Client: My interest starts with an exposed tryptophan beside the paired cysteines of a thioredoxin-like fold. The target is a thiol-disulfide isomerase or thioredoxin from Microbulbifer, and the binder is a 94-residue minibinder.
Target sequence: MTIIRSVACLWLAAAISACSDGAGELATIDGESIEPSGKVLLVNYWAEWCKPCREEIPELNHLAGGDAGVQVVGVNYDQLPAATIAAQAAKLGIEFPVLAAEPAGRWGQPRPEVLPTTFIIGADGEWRQTLVGPQTEESLRAALKQSRL
Starting binder, our first template: DDDFKLALQLFKLALHSYDNGDMYLYNYYYDEVKEMDPNVGNLLDAVIKVVDDDDDDDEYLRKLRKYMKDMSPEQRKMMERYLRRYKRRRRRRQ

Co-folded model of the target and the binder:
């Protein structure tokens, strides 16, 4: 008469939920990095020769300086050496960080064909909207409100 | 050339504004384009007249090429690439 007791030790493997939000570090022309995770990201494509781009830069500067929940980054459309981009950005009065390289395909969006163009990326790293043409602080804030839906 | 690049961006902004029904911005960008290059302004007028015709890409561009005669070969390639994309974008909306 043999009583077999089975003791099942269940080792619960910790299910590590790897939540990749798609928002990795962004290298800037000054050799630093931007961590956009947890902030709404505005990606602004510009060129020195682009008059409508120059017209919106003060509006983007004001938004960037006034809203801790929003990060603005610039992308030079001509893909120039970092020192050249820095000189152009200074000349145009850009006060927000400028990326070292064009972030092609990073948010599943094609390269803009019209300048200026601004991508709105949610705090989760997901593309929400593409804004074509120069923006005002008012139009940017309206688009941000729509995109959080 | 930077002047052509700017004229092309203003041309694109005019058409984007037109498609959105923003006639104030359309007229603003149209006037800017025409001031820079009257022939590019005339091309903008022509595009609006013909883009919705039932043409394939080749016939559409053929109707527009007379407005691009003063462009360099490289400039014409840049413009025609955009005009093809613009036509396709409009047809998807219909």
């Amino acid at each position: 008469m043999t009583i077999i007791r089975s003791v099942a030790c269940l080792w619960l493997a910790a299910a590590i939920s790897a939540c990749s939000d798609g928002a990795g570090e962004l290298a800037t022309i000054d050799g630093e990095s931007i961590e956009p995770s947890g902030k709404v990201l505005l990606v602004n494509y510009w060129a020195e020769w682009c008059k409508p781009c120059r017209e919106e830069i003060p509006e983007l500067n004001h938004l960037a300086g006034g809203d801790a929940g929003v990060q603005v980054v610039g992308v030079n459309y001509d893909q120039l050496p970092a020192a050249t981009i820095a000189a152009q950005a200074a000349k145009l009065g850009i006060e927000f960080p400028v990326l070292a390289a064009e972030p092609a395909g990073r948010w599943g969006q094609p390269r803009p064909e019209v300048l200026p163009t601004t991508f709105i990326i949610g705090a989760d790293g997901e593309w929400r909207q593409t804004l074509v043409g120069p923006q005002t602080e008012e139009s940017l804030r309206a688009a941000l409100k729509q995109s959080r839906l | 050339d930077d002047d052509f690049k700017l004229a092309l961006q203003l041309f694109k902004l005019a058409l984007h504004s037109y498609d959105n029904g923003d006639m104030y911005l359309y007229n603003y960008y149209y006037d800017e384009v025409k001031e820079m290059d009257p022939n590019v302004g005339n091309l903008l007028d022509a595009v609006i007249k013909v883009v919705d015709d039932d043409d394939d890409d080749d016939e559409y561009l053929r109707k527009l090429r007379k407005y691009m005669k003063d462009m360099s070969p490289e400039q014409r390639k840049m413009m025609e690439r955009y005009l093809r994309r613009y036509k396709r974008r409009r047809r998807r909306r219909q």

Consultant: That tryptophan is W49 of the target. Helix 1 of the binder lies over it and its neighbours K51, P52, V114 and L115, while helix 5 faces the target's E113. Everything I say about structure or binding is a model's reasonable guess, not a measurement.

Client: Take L6 in helix 1, which packs on the target's K51. Does L6Y strengthen the binding of the binder to the target?

Consultant: No, binding is predicted to get much weaker, so the template stays as it is. The model no longer settles on a clear placement for Y6. Perhaps the larger, more polar ring suits this spot poorly.

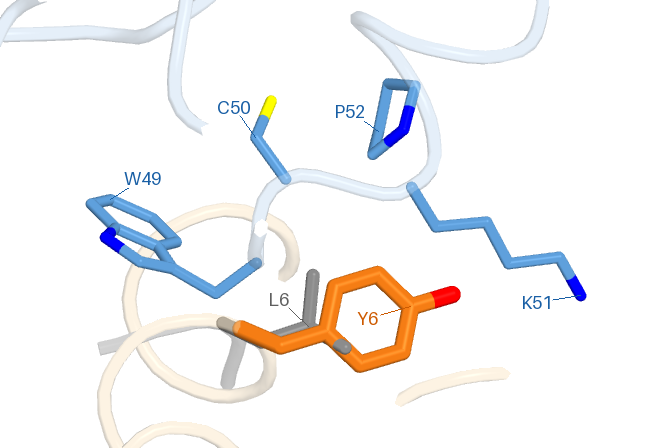
Close-up of L6Y near target residues W49, C50, K51 and P52, with the old side chain gray, the new one orange and the target's residues blue. The close-ups each come from a single predicted structure, whose polar contacts are dashed; some don't hold up in repeat predictions, and the text doesn't count them.

Client: L13, also in helix 1, packs on the target's P52, V114 and P134, and R85 in helix 5 forms a salt bridge with E113. Describe the change in predicted affinity resulting from L13A/R85F.

Consultant: Predicted affinity falls sharply, and the template is unchanged. Neither new residue has a reliable modelled position. A13 offers far less greasy surface and F85 has no charge to pair with E113; either could contribute, and this mutant can't separate them.

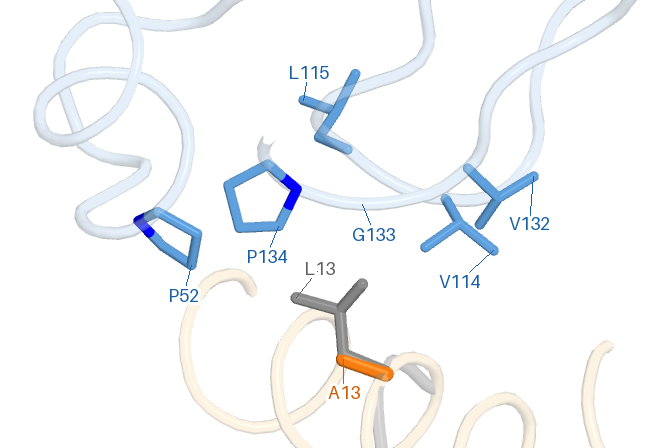
Close-up of L13A, laid onto the earlier design's pose, near target residues P52, V114, L115, V132, G133 and P134.

Client: K12 in helix 1 hydrogen-bonds to the backbone of the target's E113 and packs on V114. Y82 in helix 5 just grazes E113. Would you expect K12R/Y82Q to help this binder engage the target?

Consultant: No, the prediction is that it hinders engagement badly, so we keep the template. R12 retains both of K12's contacts, but Q82 has no lasting one, and the neighbouring R89 loses its salt bridge with E113. That loss may matter, though the contacts hardly account for so large a drop.

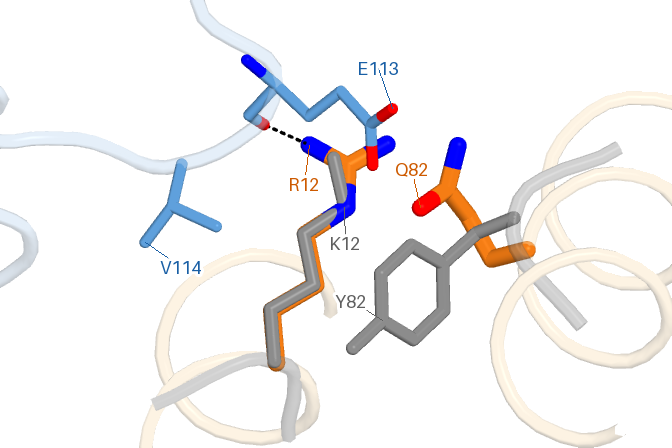
Close-up of K12R/Y82Q near target residues E113 and V114.

Client: On to helix 2, where Y28 lightly touches the target's E55 and Y29 packs on P134. Does the Y28L/Y29W variant enhance binding of the binder to the target?

Consultant: No, it is predicted to reduce binding, and the template stands. W29 actually reaches both P52 and P134, while L28 loses the light touch on E55. A leucine offers that acid nothing polar, which may be part of the cost, but the swaps weren't separated.

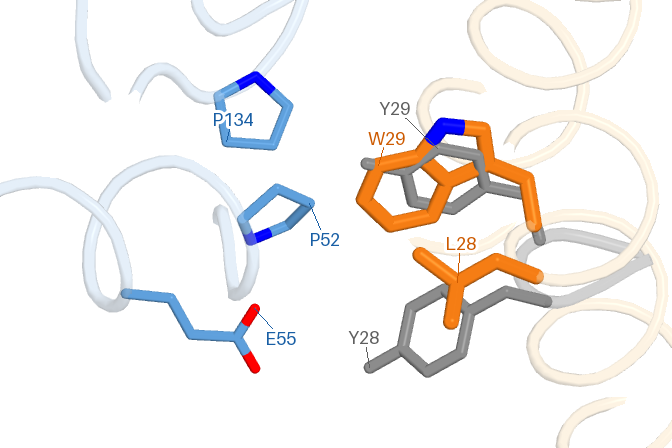
Close-up of Y28L/Y29W near target residues P52, E55 and P134.

Client: K5 in helix 1 packs on W49, and Y82 still grazes E113. Answer with up, down, or flat: how does the K5G/Y82F variant affect binding?

Consultant: Down, and by a wide margin in the prediction; the template holds. The model is unsure where either new residue sits. Glycine has no side chain to lay against W49, a likely factor, though Y82F came with it.

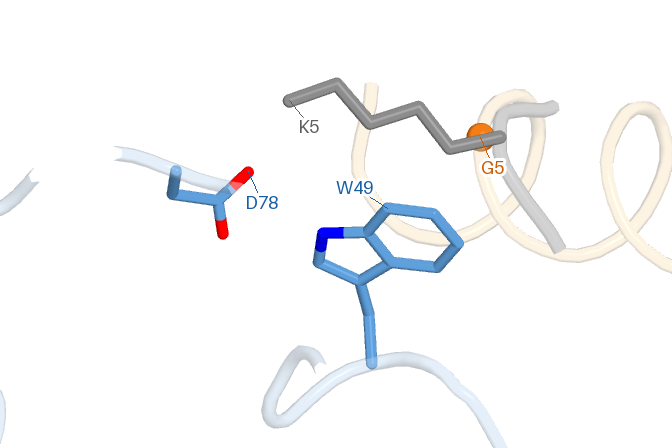
Close-up of K5G near target residues W49 and D78.

Client: Now R85 alone, with its salt bridge to the target's E113. Does R85S make this binder a weaker binder of the target?

Consultant: No, a stronger one, by prediction, so R85S goes into the template. S85 replaces the salt bridge with a hydrogen bond to E113. Possibly a small polar group is enough here, with R89 still supplying positive charge nearby.

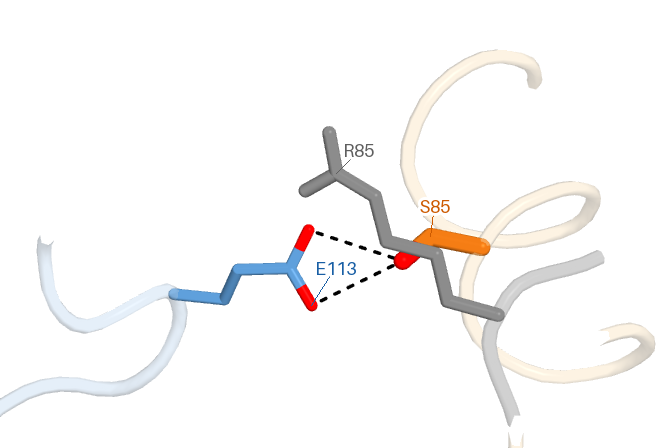
Close-up of R85S near target residue E113.

Client: With S85 in place, D2 at the start of helix 1 packs on W49, and K12 still bonds to the backbone of E113 and packs on V114. Does D2M/K12L strengthen the binding of the binder to the target?

Consultant: No, binding is predicted to get weaker, and the template keeps D2 and K12. M2 still packs on W49 and L12 on V114, but L12 can't hydrogen-bond to E113's backbone. That lost bond is a plausible cause, even though Q9 and Y82 pick up new contacts with E113.

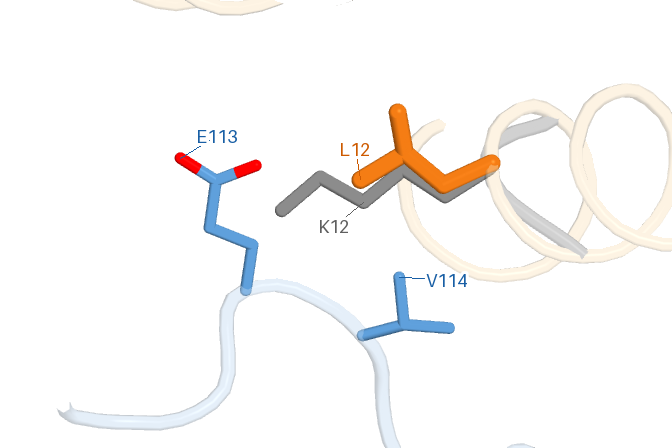
Close-up of K12L near target residues E113 and V114.

Client: R89 in helix 5 forms a salt bridge with E113. Describe the change in predicted affinity resulting from R89K.

Consultant: Predicted affinity holds steady, so the template keeps R89. K89 makes the same salt bridge, and K12 now packs on E113 too. One positive side chain seems to stand in for the other.

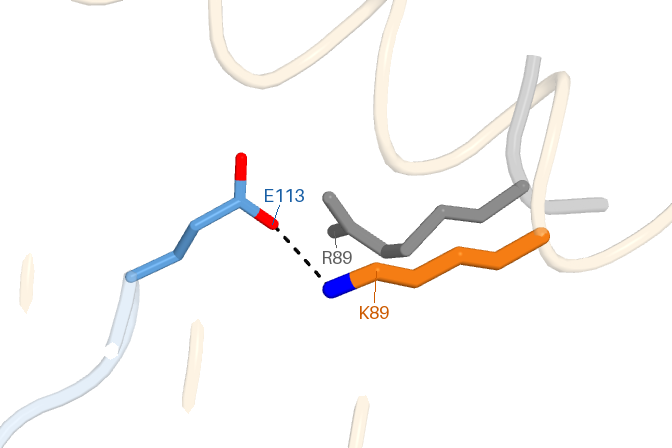
Close-up of R89K near target residue E113.

Client: Back in helix 1, K5 packs on W49 and L10 on P52. Would you expect K5P/L10Q to help this binder engage the target?

Consultant: No, it should hinder engagement severely, according to the model, and the template is kept. Neither residue gets a dependable position. Proline tends to disrupt helices and glutamine is less greasy than leucine, so either swap could be to blame.

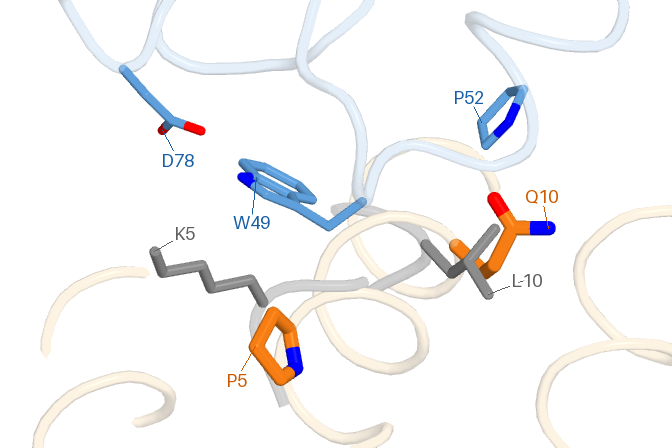
Close-up of K5P/L10Q near target residues W49, P52 and D78.

Client: D2 and K5 both pack on W49. Does the D2E/K5Y variant enhance binding of the binder to the target?

Consultant: No, it is predicted to reduce binding greatly, and the template stays put. Y5 still packs on W49, but E2 ends up near the target's E48, another acid. Repulsion between them may contribute; the share due to Y5 is unknown.

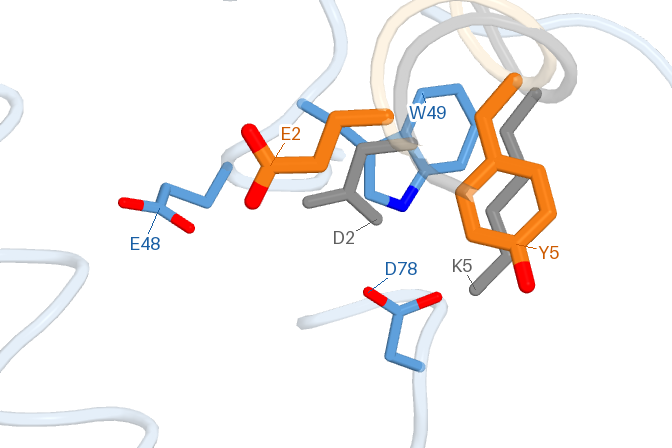
Close-up of D2E/K5Y near target residues E48, W49 and D78.

Client: L13 now packs on P52 and V114, and H16, one turn along, packs on V132. Answer with up, down, or flat: how does the L13W/H16F variant affect binding?

Consultant: Down, with a large predicted loss, so the template is unchanged. The model can't place either ring with confidence. Two bulky aromatics may be too much for this stretch, but the pair doesn't show which one hurts.

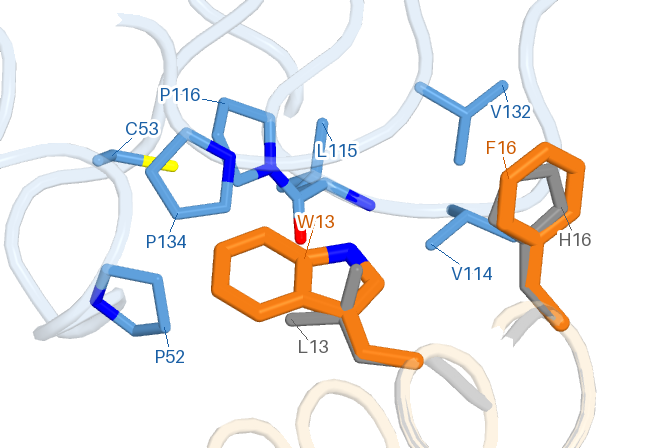
Close-up of L13W/H16F, laid onto the earlier design's pose, near target residues P52, C53, V114, L115, P116, V132 and P134.

Client: L10 packs on P52, while S17, at the far end of helix 1, has no steady contact. Does L10Y/S17Y make this binder a weaker binder of the target?

Consultant: No, a stronger one in the prediction, and both swaps join R85S in the template. Y10 still packs on P52, and Y17 lightly touches V132, G133 and P134. Aromatic rings often sit well against proline, which may outweigh the loss of E32's salt bridge with K51. Credit belongs to the pair.

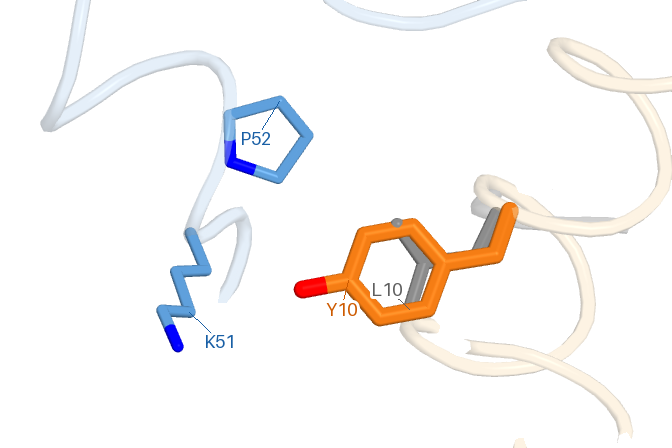
Close-up of L10Y near target residues K51 and P52.

Client: K5 again, packing on W49, this time changed alone. Does K5L strengthen the binding of the binder to the target?

Consultant: No, binding is predicted to stay about the same, so K5 remains in the template. L5 packs on W49 as well, which suggests that the contact depends on lysine's carbon chain more than its charge.

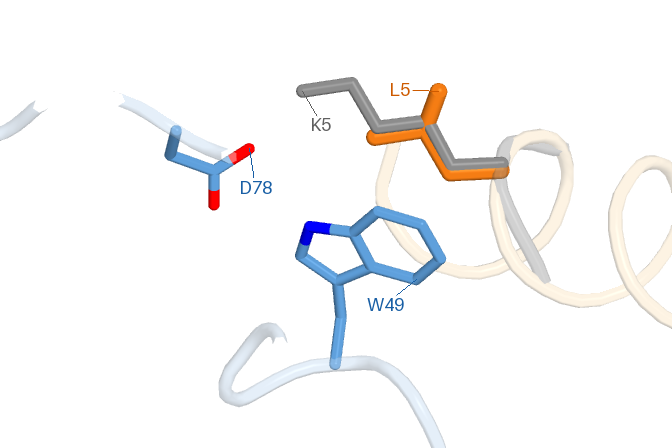
Close-up of K5L near target residues W49 and D78.

Client: Q9 in helix 1 packs on W49 and L115 and hydrogen-bonds to L115's backbone; Y82 grazes E113. Describe the change in predicted affinity resulting from Q9R/Y82N.

Consultant: Predicted affinity falls steeply, and the template keeps both residues. Neither replacement has a trustworthy position. Arginine is longer and charged, so it may not fit where Q9 does, though Y82N could share the blame.

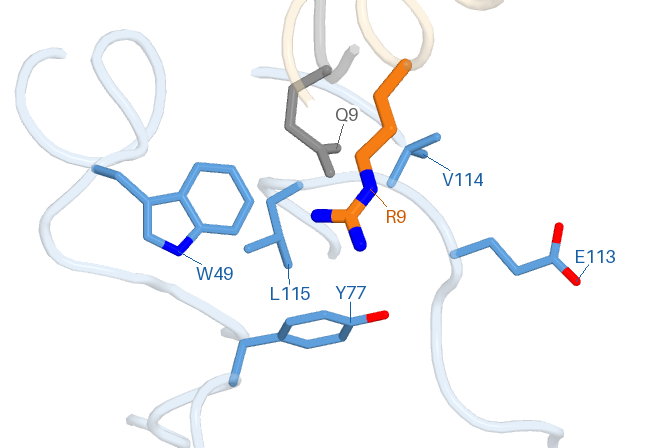
Close-up of Q9R near target residues W49, Y77, E113, V114 and L115.

Client: And R89, with its salt bridge to E113, changed to an uncharged residue? Would you expect R89N to help this binder engage the target?

Consultant: No, engagement seems unaffected in the prediction, and the template keeps R89. N89 only brushes E113, so the salt bridge apparently adds little here.

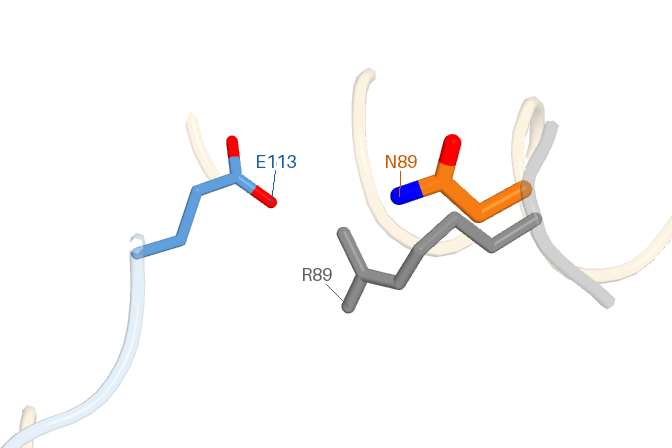
Close-up of R89N near target residue E113.

Client: Which design comes out best overall?

Consultant: The template carrying R85S/L10Y/S17Y, predicted to bind better than the starting design.
Best design: DDDFKLALQYFKLALHYYDNGDMYLYNYYYDEVKEMDPNVGNLLDAVIKVVDDDDDDDEYLRKLRKYMKDMSPEQRKMMERYLRSYKRRRRRRQ

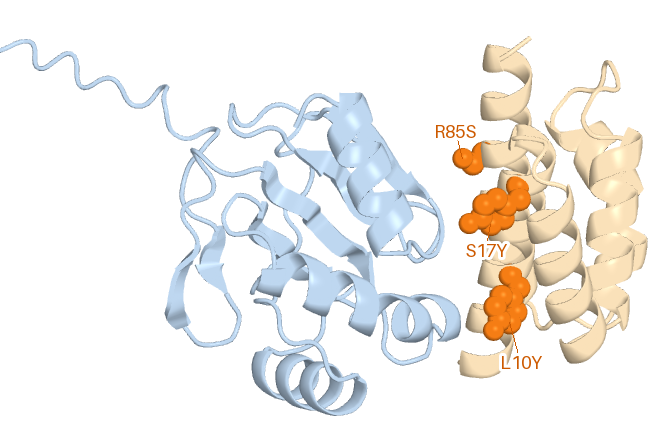
The whole final complex, with the target pale blue, the binder pale orange and the side chains that differ from the start as orange spheres.

Client: So what does this target want from a binder?

Consultant: The predictions favor a helix laid across W49, P52 and V114, with each position suited to its neighbour. Position 5 needs a side chain with a carbon chain for W49: lysine and leucine do equally well, while glycine, proline and tyrosine appear only in losing pairs. Leucine is favored at 6, where tyrosine alone is costly, and at 13, where alanine and tryptophan both fail in company. Tyrosine at 10 looks good against P52, though it was tested only alongside S17Y. Keep glutamine at 9 for L115's backbone and lysine at 12 for E113's; their replacements lose, always with a second swap present. D2 and H16 are also safer left alone, on similarly shared evidence.

Around E113, a small polar serine at 85 is favored, and 89 tolerates arginine, lysine or asparagine, so stacking up charge there isn't necessary. Y82 is best kept, since every mutant that changes it loses, but never by itself. Above all, avoid helix breakers at 5, extra acid near E48 and oversized side chains at 6; the first two cautions rest on paired swaps.